# A helical minibinder for an ABC transporter substrate-binding protein

The target, a bacterial ABC transporter substrate-binding protein: MRTFVDQLDRELTIENPPKRIVSLVPSQTELLVDLQLENAICGVTKFCVHPPDLKKQKQVVGGTKQVNADKIAELGPDIILCNKEENTPEIVYELEKIAPVHVSDIKTIDDSLELIREYGEIFETREKASEIVRDIDDQRKDFLKFMEGKPE

The starting binder, 69 residues long: MSEEEIRKIAREIVEEIIEEMGLKGKLDLEEIADEYEERFLDKVFQPSYKDIKRFLKELYKVAKEILEG

A model of the two together, with the target as the first chain:
Amino acid sequence: MRTFVDQLDRELTIENPPKRIVSLVPSQTELLVDLQLENAICGVTKFCVHPPDLKKQKQVVGGTKQVNADKIAELGPDIILCNKEENTPEIVYELEKIAPVHVSDIKTIDDSLELIREYGEIFETREKASEIVRDIDDQRKDFLKFMEGKPE
Amino acid sequence: MSEEEIRKIAREIVEEIIEEMGLKGKLDLEEIADEYEERFLDKVFQPSYKDIKRFLKELYKVAKEILEG
Repeated sequence: MRTFVDQLDRELTIENPPKRIVSLVPSQTELLVDLQLENAICGVTKFCVHPPDLKKQKQVVGGTKQVNADKIAELGPDIILCNKEENTPEIVYELEKIAPVHVSDIKTIDDSLELIREYGEIFETREKASEIVRDIDDQRKDFLKFMEGKPE
Repeated sequence: MSEEEIRKIAREIVEEIIEEMGLKGKLDLEEIADEYEERFLDKVFQPSYKDIKRFLKELYKVAKEILEG
């Protein structure tokens, strides 16, 4: 049994690496695919546009500020992924009755990197997550080094 | 977001920061680091990690283009 703390300081307990993911946030769905977790995704929203055909392959369980909790429950997820700005506290309460819920809150690039690392821990994709984080960090460093090296 | 949209935003941010450097003398490196990230996230709602990567790449290209000629 493993305990994680999401970006709203909410606790969630996960017994095994999740294998049935419902992702309610398009940007996080894209991240999951690039973490090589596409086969574990069972539900997405209609706003999932990357990769282009994913929503044709997975169950669509919601739209803008609403989700189909009964449809989500039927999918049997072992984790549900949300975001503070896209999913209301009322929706999160409903979904917690079905499975552990992780809520992201991205206000800085560091928050995005934290999320990527946290998914690496939760889904045991640490090597790929670290590669993505390192790539972003390297680009940040390259820009700052360029600006530092600019004389007059 | 498209690469074109991200490139436009990156150019806006670089131009804004350069203008502020000219009006207030020089911004220090730490301020520049904080400013471009904050401005990007103010202009783009819920960017994906790929949007962030593209932004950083375009930011570097635009800054180099403007500052080196």

The site runs along a target helix bearing Ile136, Gln139, Arg140, Phe143, Phe146 and Met147. It extends past Ile109 to an acidic patch at Glu30 and Asp34 and a loop carrying Glu85 and Glu86. The binder meets it with its second and third helices and the loop between them.

All structures and outcomes here are computed, and none has been measured. Each round swaps binder residues in the template, the best design so far, and is judged against it.

## Round 1: Lys53Tyr

With Lys53Tyr, the design is expected to bind about as well as the template, which stays. In the third helix, Lys53 forms a salt bridge with target Asp135 and touches Ile136. Tyrosine gives up the charge pair but lies against both residues and target Gln139, so added packing may offset the loss.

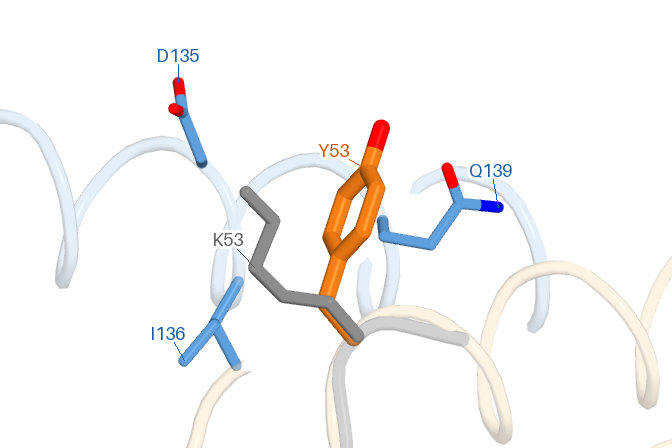
Lys53Tyr beside target Asp135, Ile136 and Gln139, with the old side chain gray, the new one orange and target residues blue. Only one of the repeated predictions is pictured each time, with dashes for its possible hydrogen bonds; the text follows the consensus of the predictions, so the two can differ.

## Round 2: Leu56Pro/Leu67His

Leu56Pro/Leu67His is expected to be a much weaker binder and is dropped. Both leucines belong to the third helix: Leu56 rests on target Gln139 and Arg140, and Leu67 on target Phe146, Met147 and Lys150. The variant has no reliable modelled placement. Proline may break the helix, though the more polar histidine could also contribute.

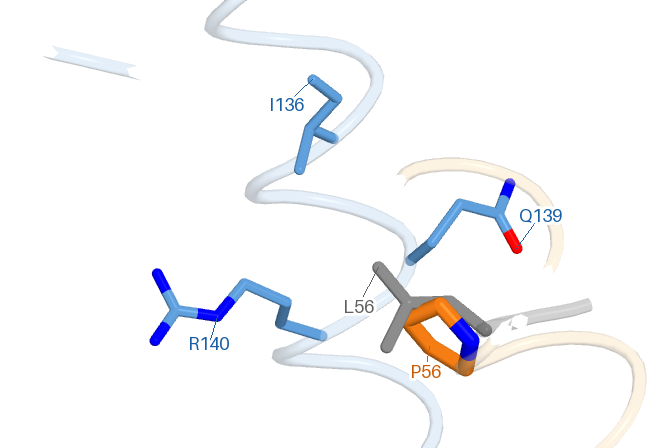
Leu56Pro with target Ile136, Gln139 and Arg140.

## Round 3: Leu41Lys

Leu41Lys is expected to make a much stronger binder, and it becomes the template. This second-helix position shifts from target Thr108 to Lys107. Elsewhere, binder Met21, Ile32 and Phe40 gain contact with target Pro151, Leu144 and Ile109, respectively. One lysine meeting another hardly explains the gain, which may come from better seating overall.

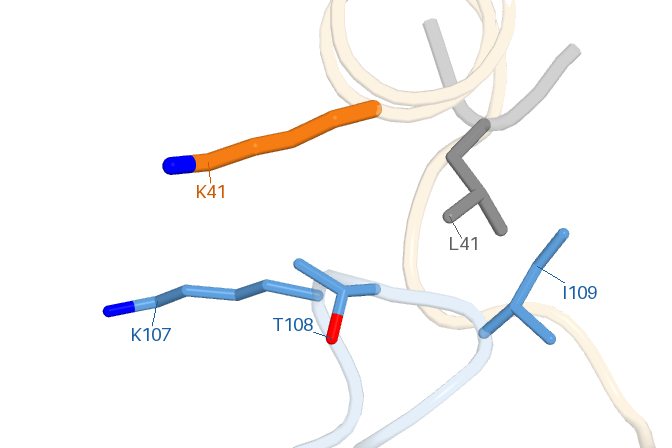
Leu41Lys with target Lys107, Thr108 and Ile109.

## Round 4: Leu29Ile

Leu29Ile leaves the expected binding essentially unchanged and is not kept. Either isomer reaches target Leu144 and Glu148 from the second helix, suggesting that the branching pattern matters little here.

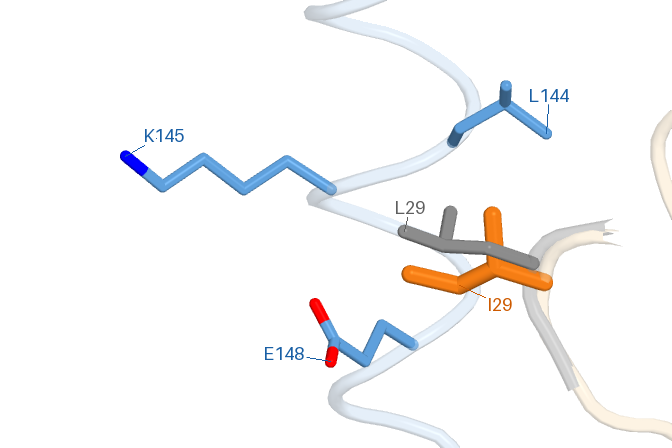
Leu29Ile with target Leu144, Lys145 and Glu148.

## Round 5: Met21Tyr

The Met21Tyr variant is expected to be a weaker binder, so methionine stays. From the first helix, Met21 touches target Met147 and Pro151, whereas tyrosine finds no lasting contact. A flexible chain probably fits this edge better than a rigid ring.

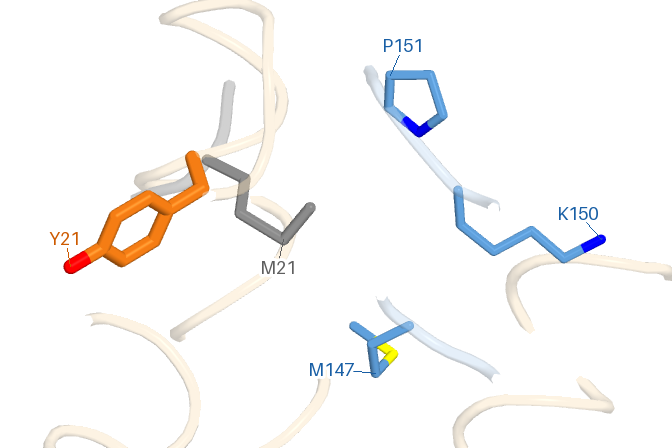
Met21Tyr with target Met147, Lys150 and Pro151.

## Round 6: Phe45Val/Pro47Val

Phe45Val/Pro47Val is expected to give a weaker binder and is set aside. In the binder's loop, position 45 moves from target Glu85 to Glu86, while position 47 leaves target Ile106 and only grazes Ser27. Between them, Gln46 loses its hydrogen bond to target Asn83. Either swap could have reshaped the loop.

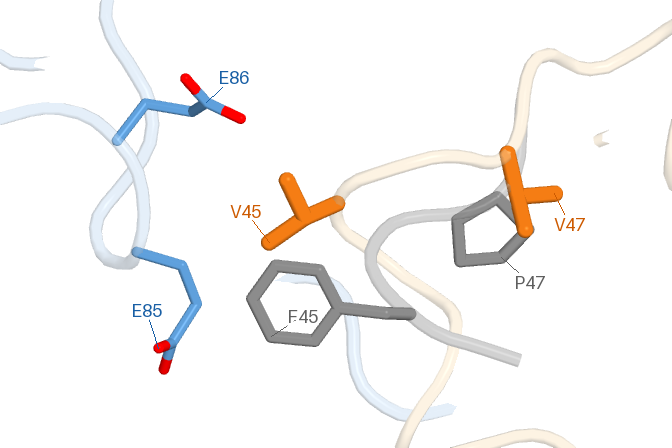
Phe45Val/Pro47Val near target Glu85 and Glu86, with the old binder laid onto the new pose.

## Round 7: Tyr49Trp/Leu59Val

For Tyr49Trp/Leu59Val, a much weaker binder is expected, and the template stands. Tyr49, early in the third helix, sits among target Leu31, Ile116, Ile132 and Ile136 and hydrogen-bonds to Asp34. Tryptophan keeps all of this except Ile116, and Val59 still meets target Phe143 as leucine does. The whole binder shifts, however, and this round cannot say which swap moves it.

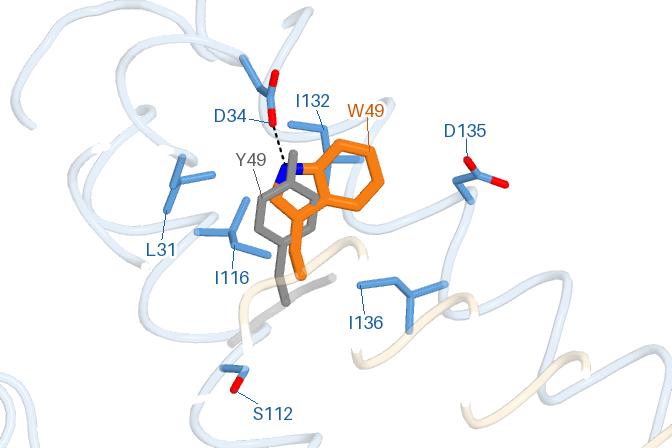
Tyr49Trp among target Leu31, Asp34, Ile116, Ile132 and Ile136.

## Round 8: Ile17Tyr/Glu37Leu

Ile17Tyr/Glu37Leu is also expected to be a much weaker binder and is discarded. First-helix Ile17 only brushes target Met147, and tyrosine makes no stable contact. Second-helix Glu37 lies against target Ile109 and pairs with Arg140, while leucine touches only Thr108. The binder again shifts, perhaps through the lost polar anchor, the bulky ring or both.

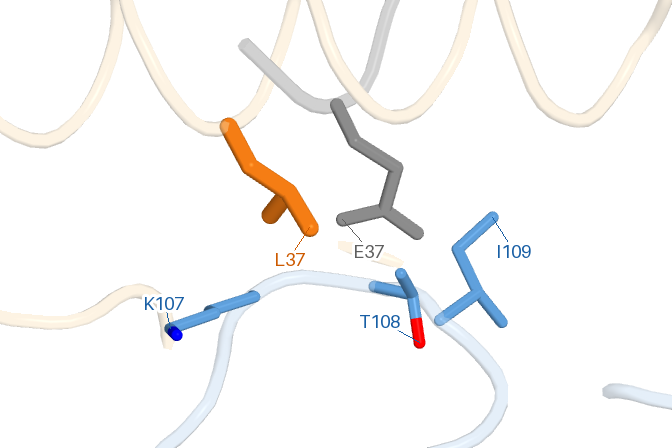
Glu37Leu near target Lys107, Thr108 and Ile109, with the old binder laid onto the new pose.

## Round 9: Phe45His/Lys53Tyr

Phe45His/Lys53Tyr is expected to be a stronger binder, and both swaps enter the template. Where Phe45 leans on target Glu85, histidine hydrogen-bonds to Glu86, and binder Gln46 gains a hydrogen bond to Glu85. Tyr53 again trades the salt bridge with target Asp135 for broader packing. That swap was neutral alone, which hints that a polar ring suits the acidic loop, but His45 is never tested separately.

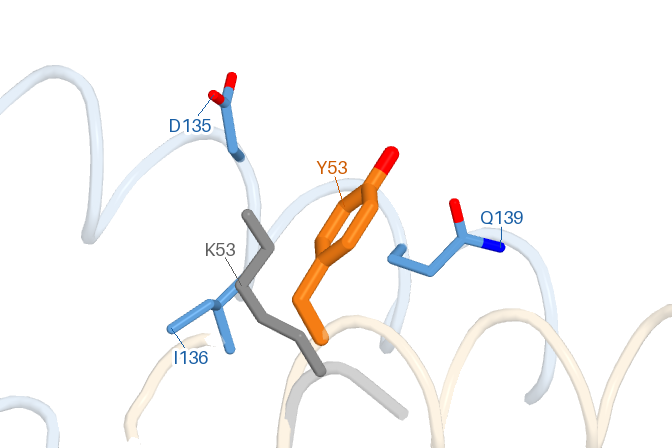
Lys53Tyr with target Asp135, Ile136 and Gln139.

## Round 10: Leu56Glu

Leu56Glu is expected to yield a much weaker binder and is not adopted. Leu56 now spans target Ile109, Gln139 and Arg140. Glutamate retains only the arginine, without forming a salt bridge. The site probably favors nonpolar packing, even with a positive charge nearby.

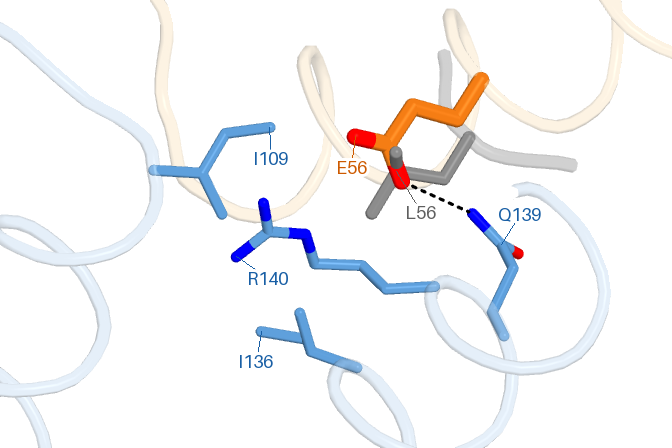
Leu56Glu with target Ile109, Ile136, Gln139 and Arg140.

## Round 11: Leu56Val

With Leu56Val, the design is expected to be a weaker binder, so leucine remains. Valine keeps target Gln139 and Arg140 but exchanges Ile109 for Ile136, and binder Gln46 loses its hydrogen bond to target Glu85. Nonpolar character alone appears insufficient.

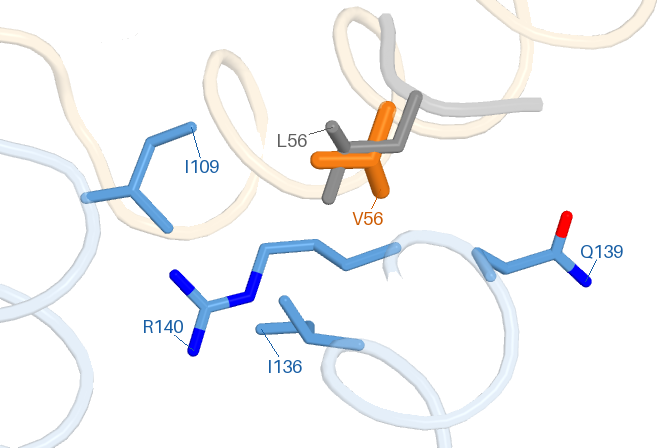
Leu56Val with target Ile109, Ile136, Gln139 and Arg140.

## Round 12: Leu56Ile

A much weaker binder is expected from Leu56Ile, which is also dropped. Isoleucine touches the same target residues as leucine, so its own contacts do not explain the result. Like valine, it branches next to the backbone, which may suit this helical position poorly. With either swap, binder Tyr53 loses target Gln139.

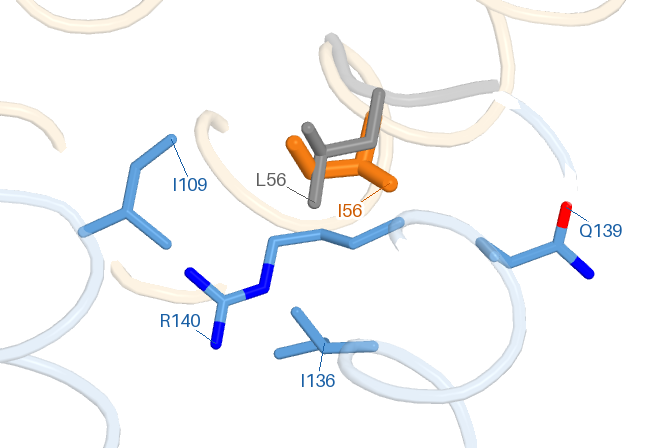
Leu56Ile with target Ile109, Ile136, Gln139 and Arg140.

## Round 13: Leu59Ala/Tyr60Phe

Leu59Ala/Tyr60Phe is expected to be a much weaker binder, leaving the template unchanged. Ala59 still touches target Phe143, while Phe60 keeps tyrosine's contacts with target Phe143 and Phe146 and adds Asp142. Binder Ile32, however, loses target Phe143. Thinner packing around that ring is a plausible cause, though the missing hydroxyl may also matter.

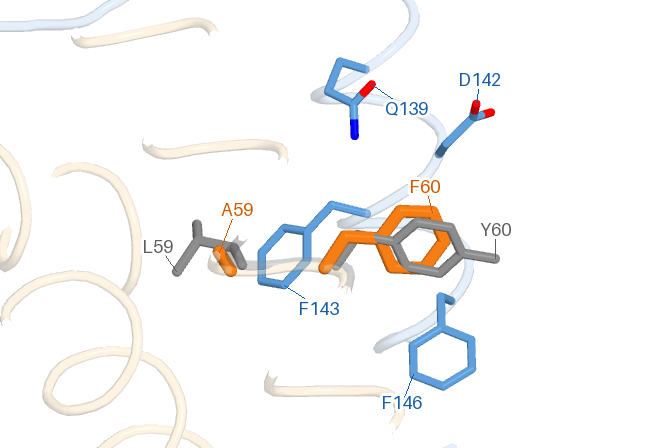
Leu59Ala/Tyr60Phe with target Gln139, Asp142, Phe143 and Phe146.

## Round 14: Leu59Val

On its own, Leu59Val is expected to produce a much weaker binder and is not kept. Valine still reaches target Phe143, but binder Tyr36 loses that ring and binder Leu27 moves onto it. Leu27 does the same in round 7, so valine may account for much of that result. A short side chain here seems to upset the surrounding packing.

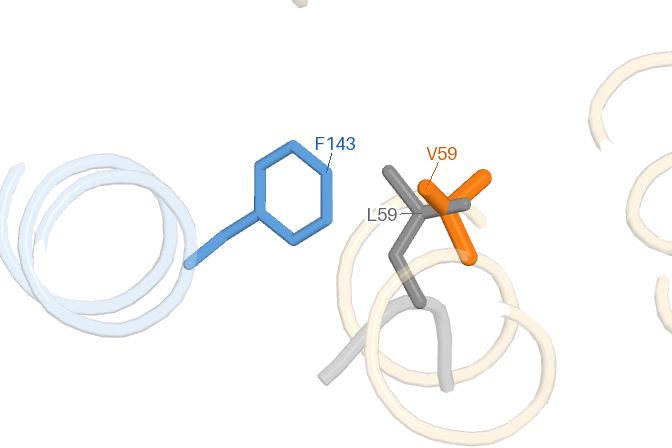
Leu59Val against target Phe143.

## Round 15: Leu56Met/Tyr60Phe

The pair Leu56Met/Tyr60Phe is expected to make a much weaker binder and is set aside. Methionine holds target Gln139 and Arg140 but loses Ile109, and Phe60 again adds target Asp142. As in round 13, binder Ile32 loses target Phe143. This casts suspicion on Phe60 without isolating it.

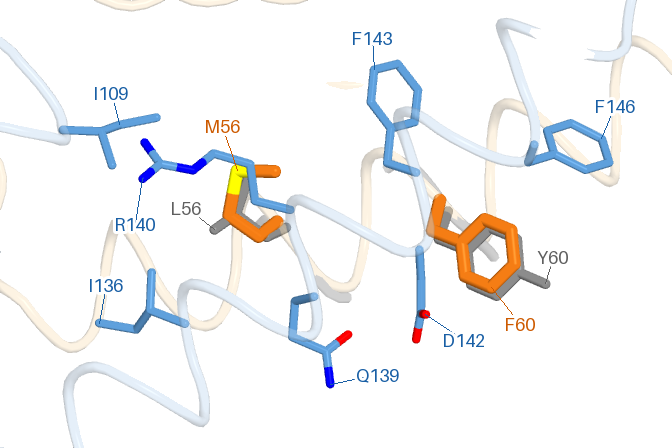
Leu56Met/Tyr60Phe with target Ile109, Gln139, Arg140, Asp142, Phe143 and Phe146.

## Round 16: Gln46Lys/Tyr49Asn

Gln46Lys/Tyr49Asn is expected to be a much weaker binder and is discarded. In the template, Gln46 hydrogen-bonds to target Asn83 and Glu85, while Tyr49 combines nonpolar packing with a hydrogen bond to target Asp34. The variant cannot be placed with confidence, probably because neighboring anchors change at once.

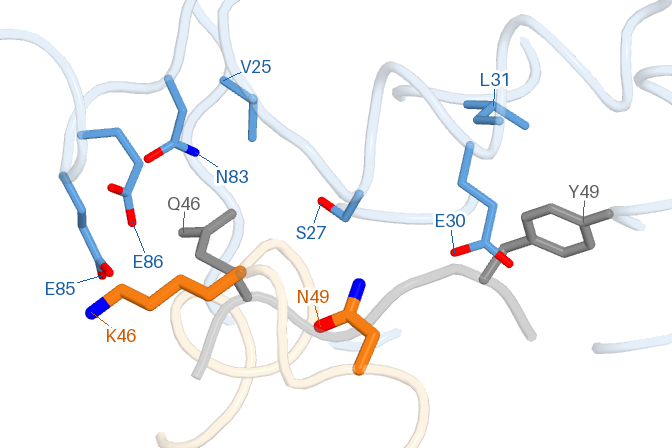
Gln46Lys/Tyr49Asn laid onto the earlier pose, near target Glu30, Leu31, Asn83, Glu85 and Glu86.

## Round 17: Leu56Phe/Leu59Met

With Leu56Phe/Leu59Met, a stronger binder is expected, and both swaps are carried forward. Phenylalanine keeps leucine's contacts with target Ile109, Gln139 and Arg140 and adds Ile136. Methionine stays on target Phe143, which binder Val14 now also reaches. A broad ring beside a long, flexible chain may fill this surface better, though neither swap is tested alone.

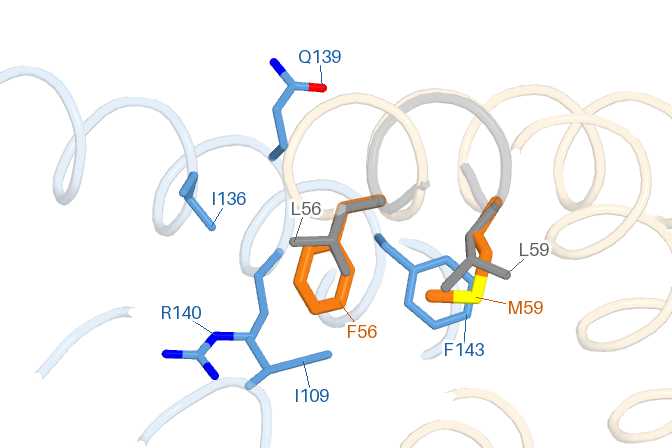
Leu56Phe/Leu59Met with target Ile109, Ile136, Gln139, Arg140 and Phe143.

## The final design

The best design carries Leu41Lys/Phe45His/Lys53Tyr/Leu56Phe/Leu59Met. It is expected to be a much stronger binder than the starting design, and its interface is modelled with confidence.

Its sequence: MSEEEIRKIAREIVEEIIEEMGLKGKLDLEEIADEYEERFKDKVHQPSYKDIYRFFKEMYKVAKEILEG

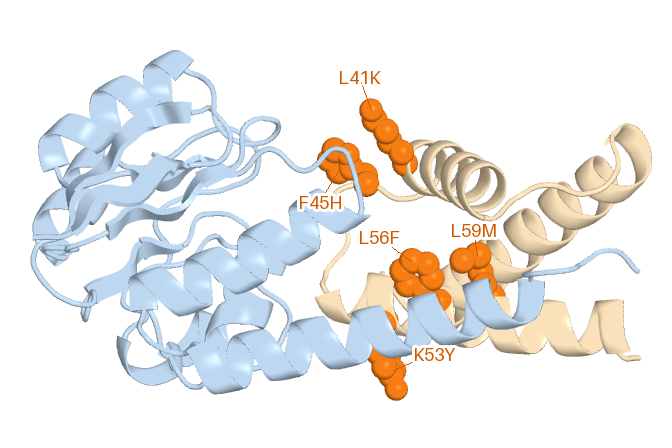
The final complex, with the target pale blue, the binder pale orange and the side chains that differ from the start as orange spheres.

## What this target wants

The predictions favor a well-filled nonpolar center. Binder position 56 suits leucine or, together with Met59, phenylalanine against target Ile109, Ile136, Gln139 and Arg140. Position 59 suits leucine or methionine on target Phe143, alongside binder Ile32, Tyr36 and Tyr60. Binder Leu67 and flexible Met21 cover target Met147.

Toward the acidic end, the favored designs use polar side chains. Binder Tyr49 and Lys50 engage target Asp34, His45 bonds to the target's Glu85 and Glu86, and Gln46 to its Asn83. Binder Glu37 bonds to the backbone of target Ile109. Lysine is clearly preferred to leucine at binder position 41, for uncertain reasons, while 29 accepts leucine or isoleucine and 53 lysine or tyrosine.

The predictions argue against glutamate, valine or isoleucine at binder position 56, valine at 59 and tyrosine at 21. Pro56, Ala59, Phe60 and replacements at 37, 46, 47 or 49 also warrant caution, although each appears only in paired swaps.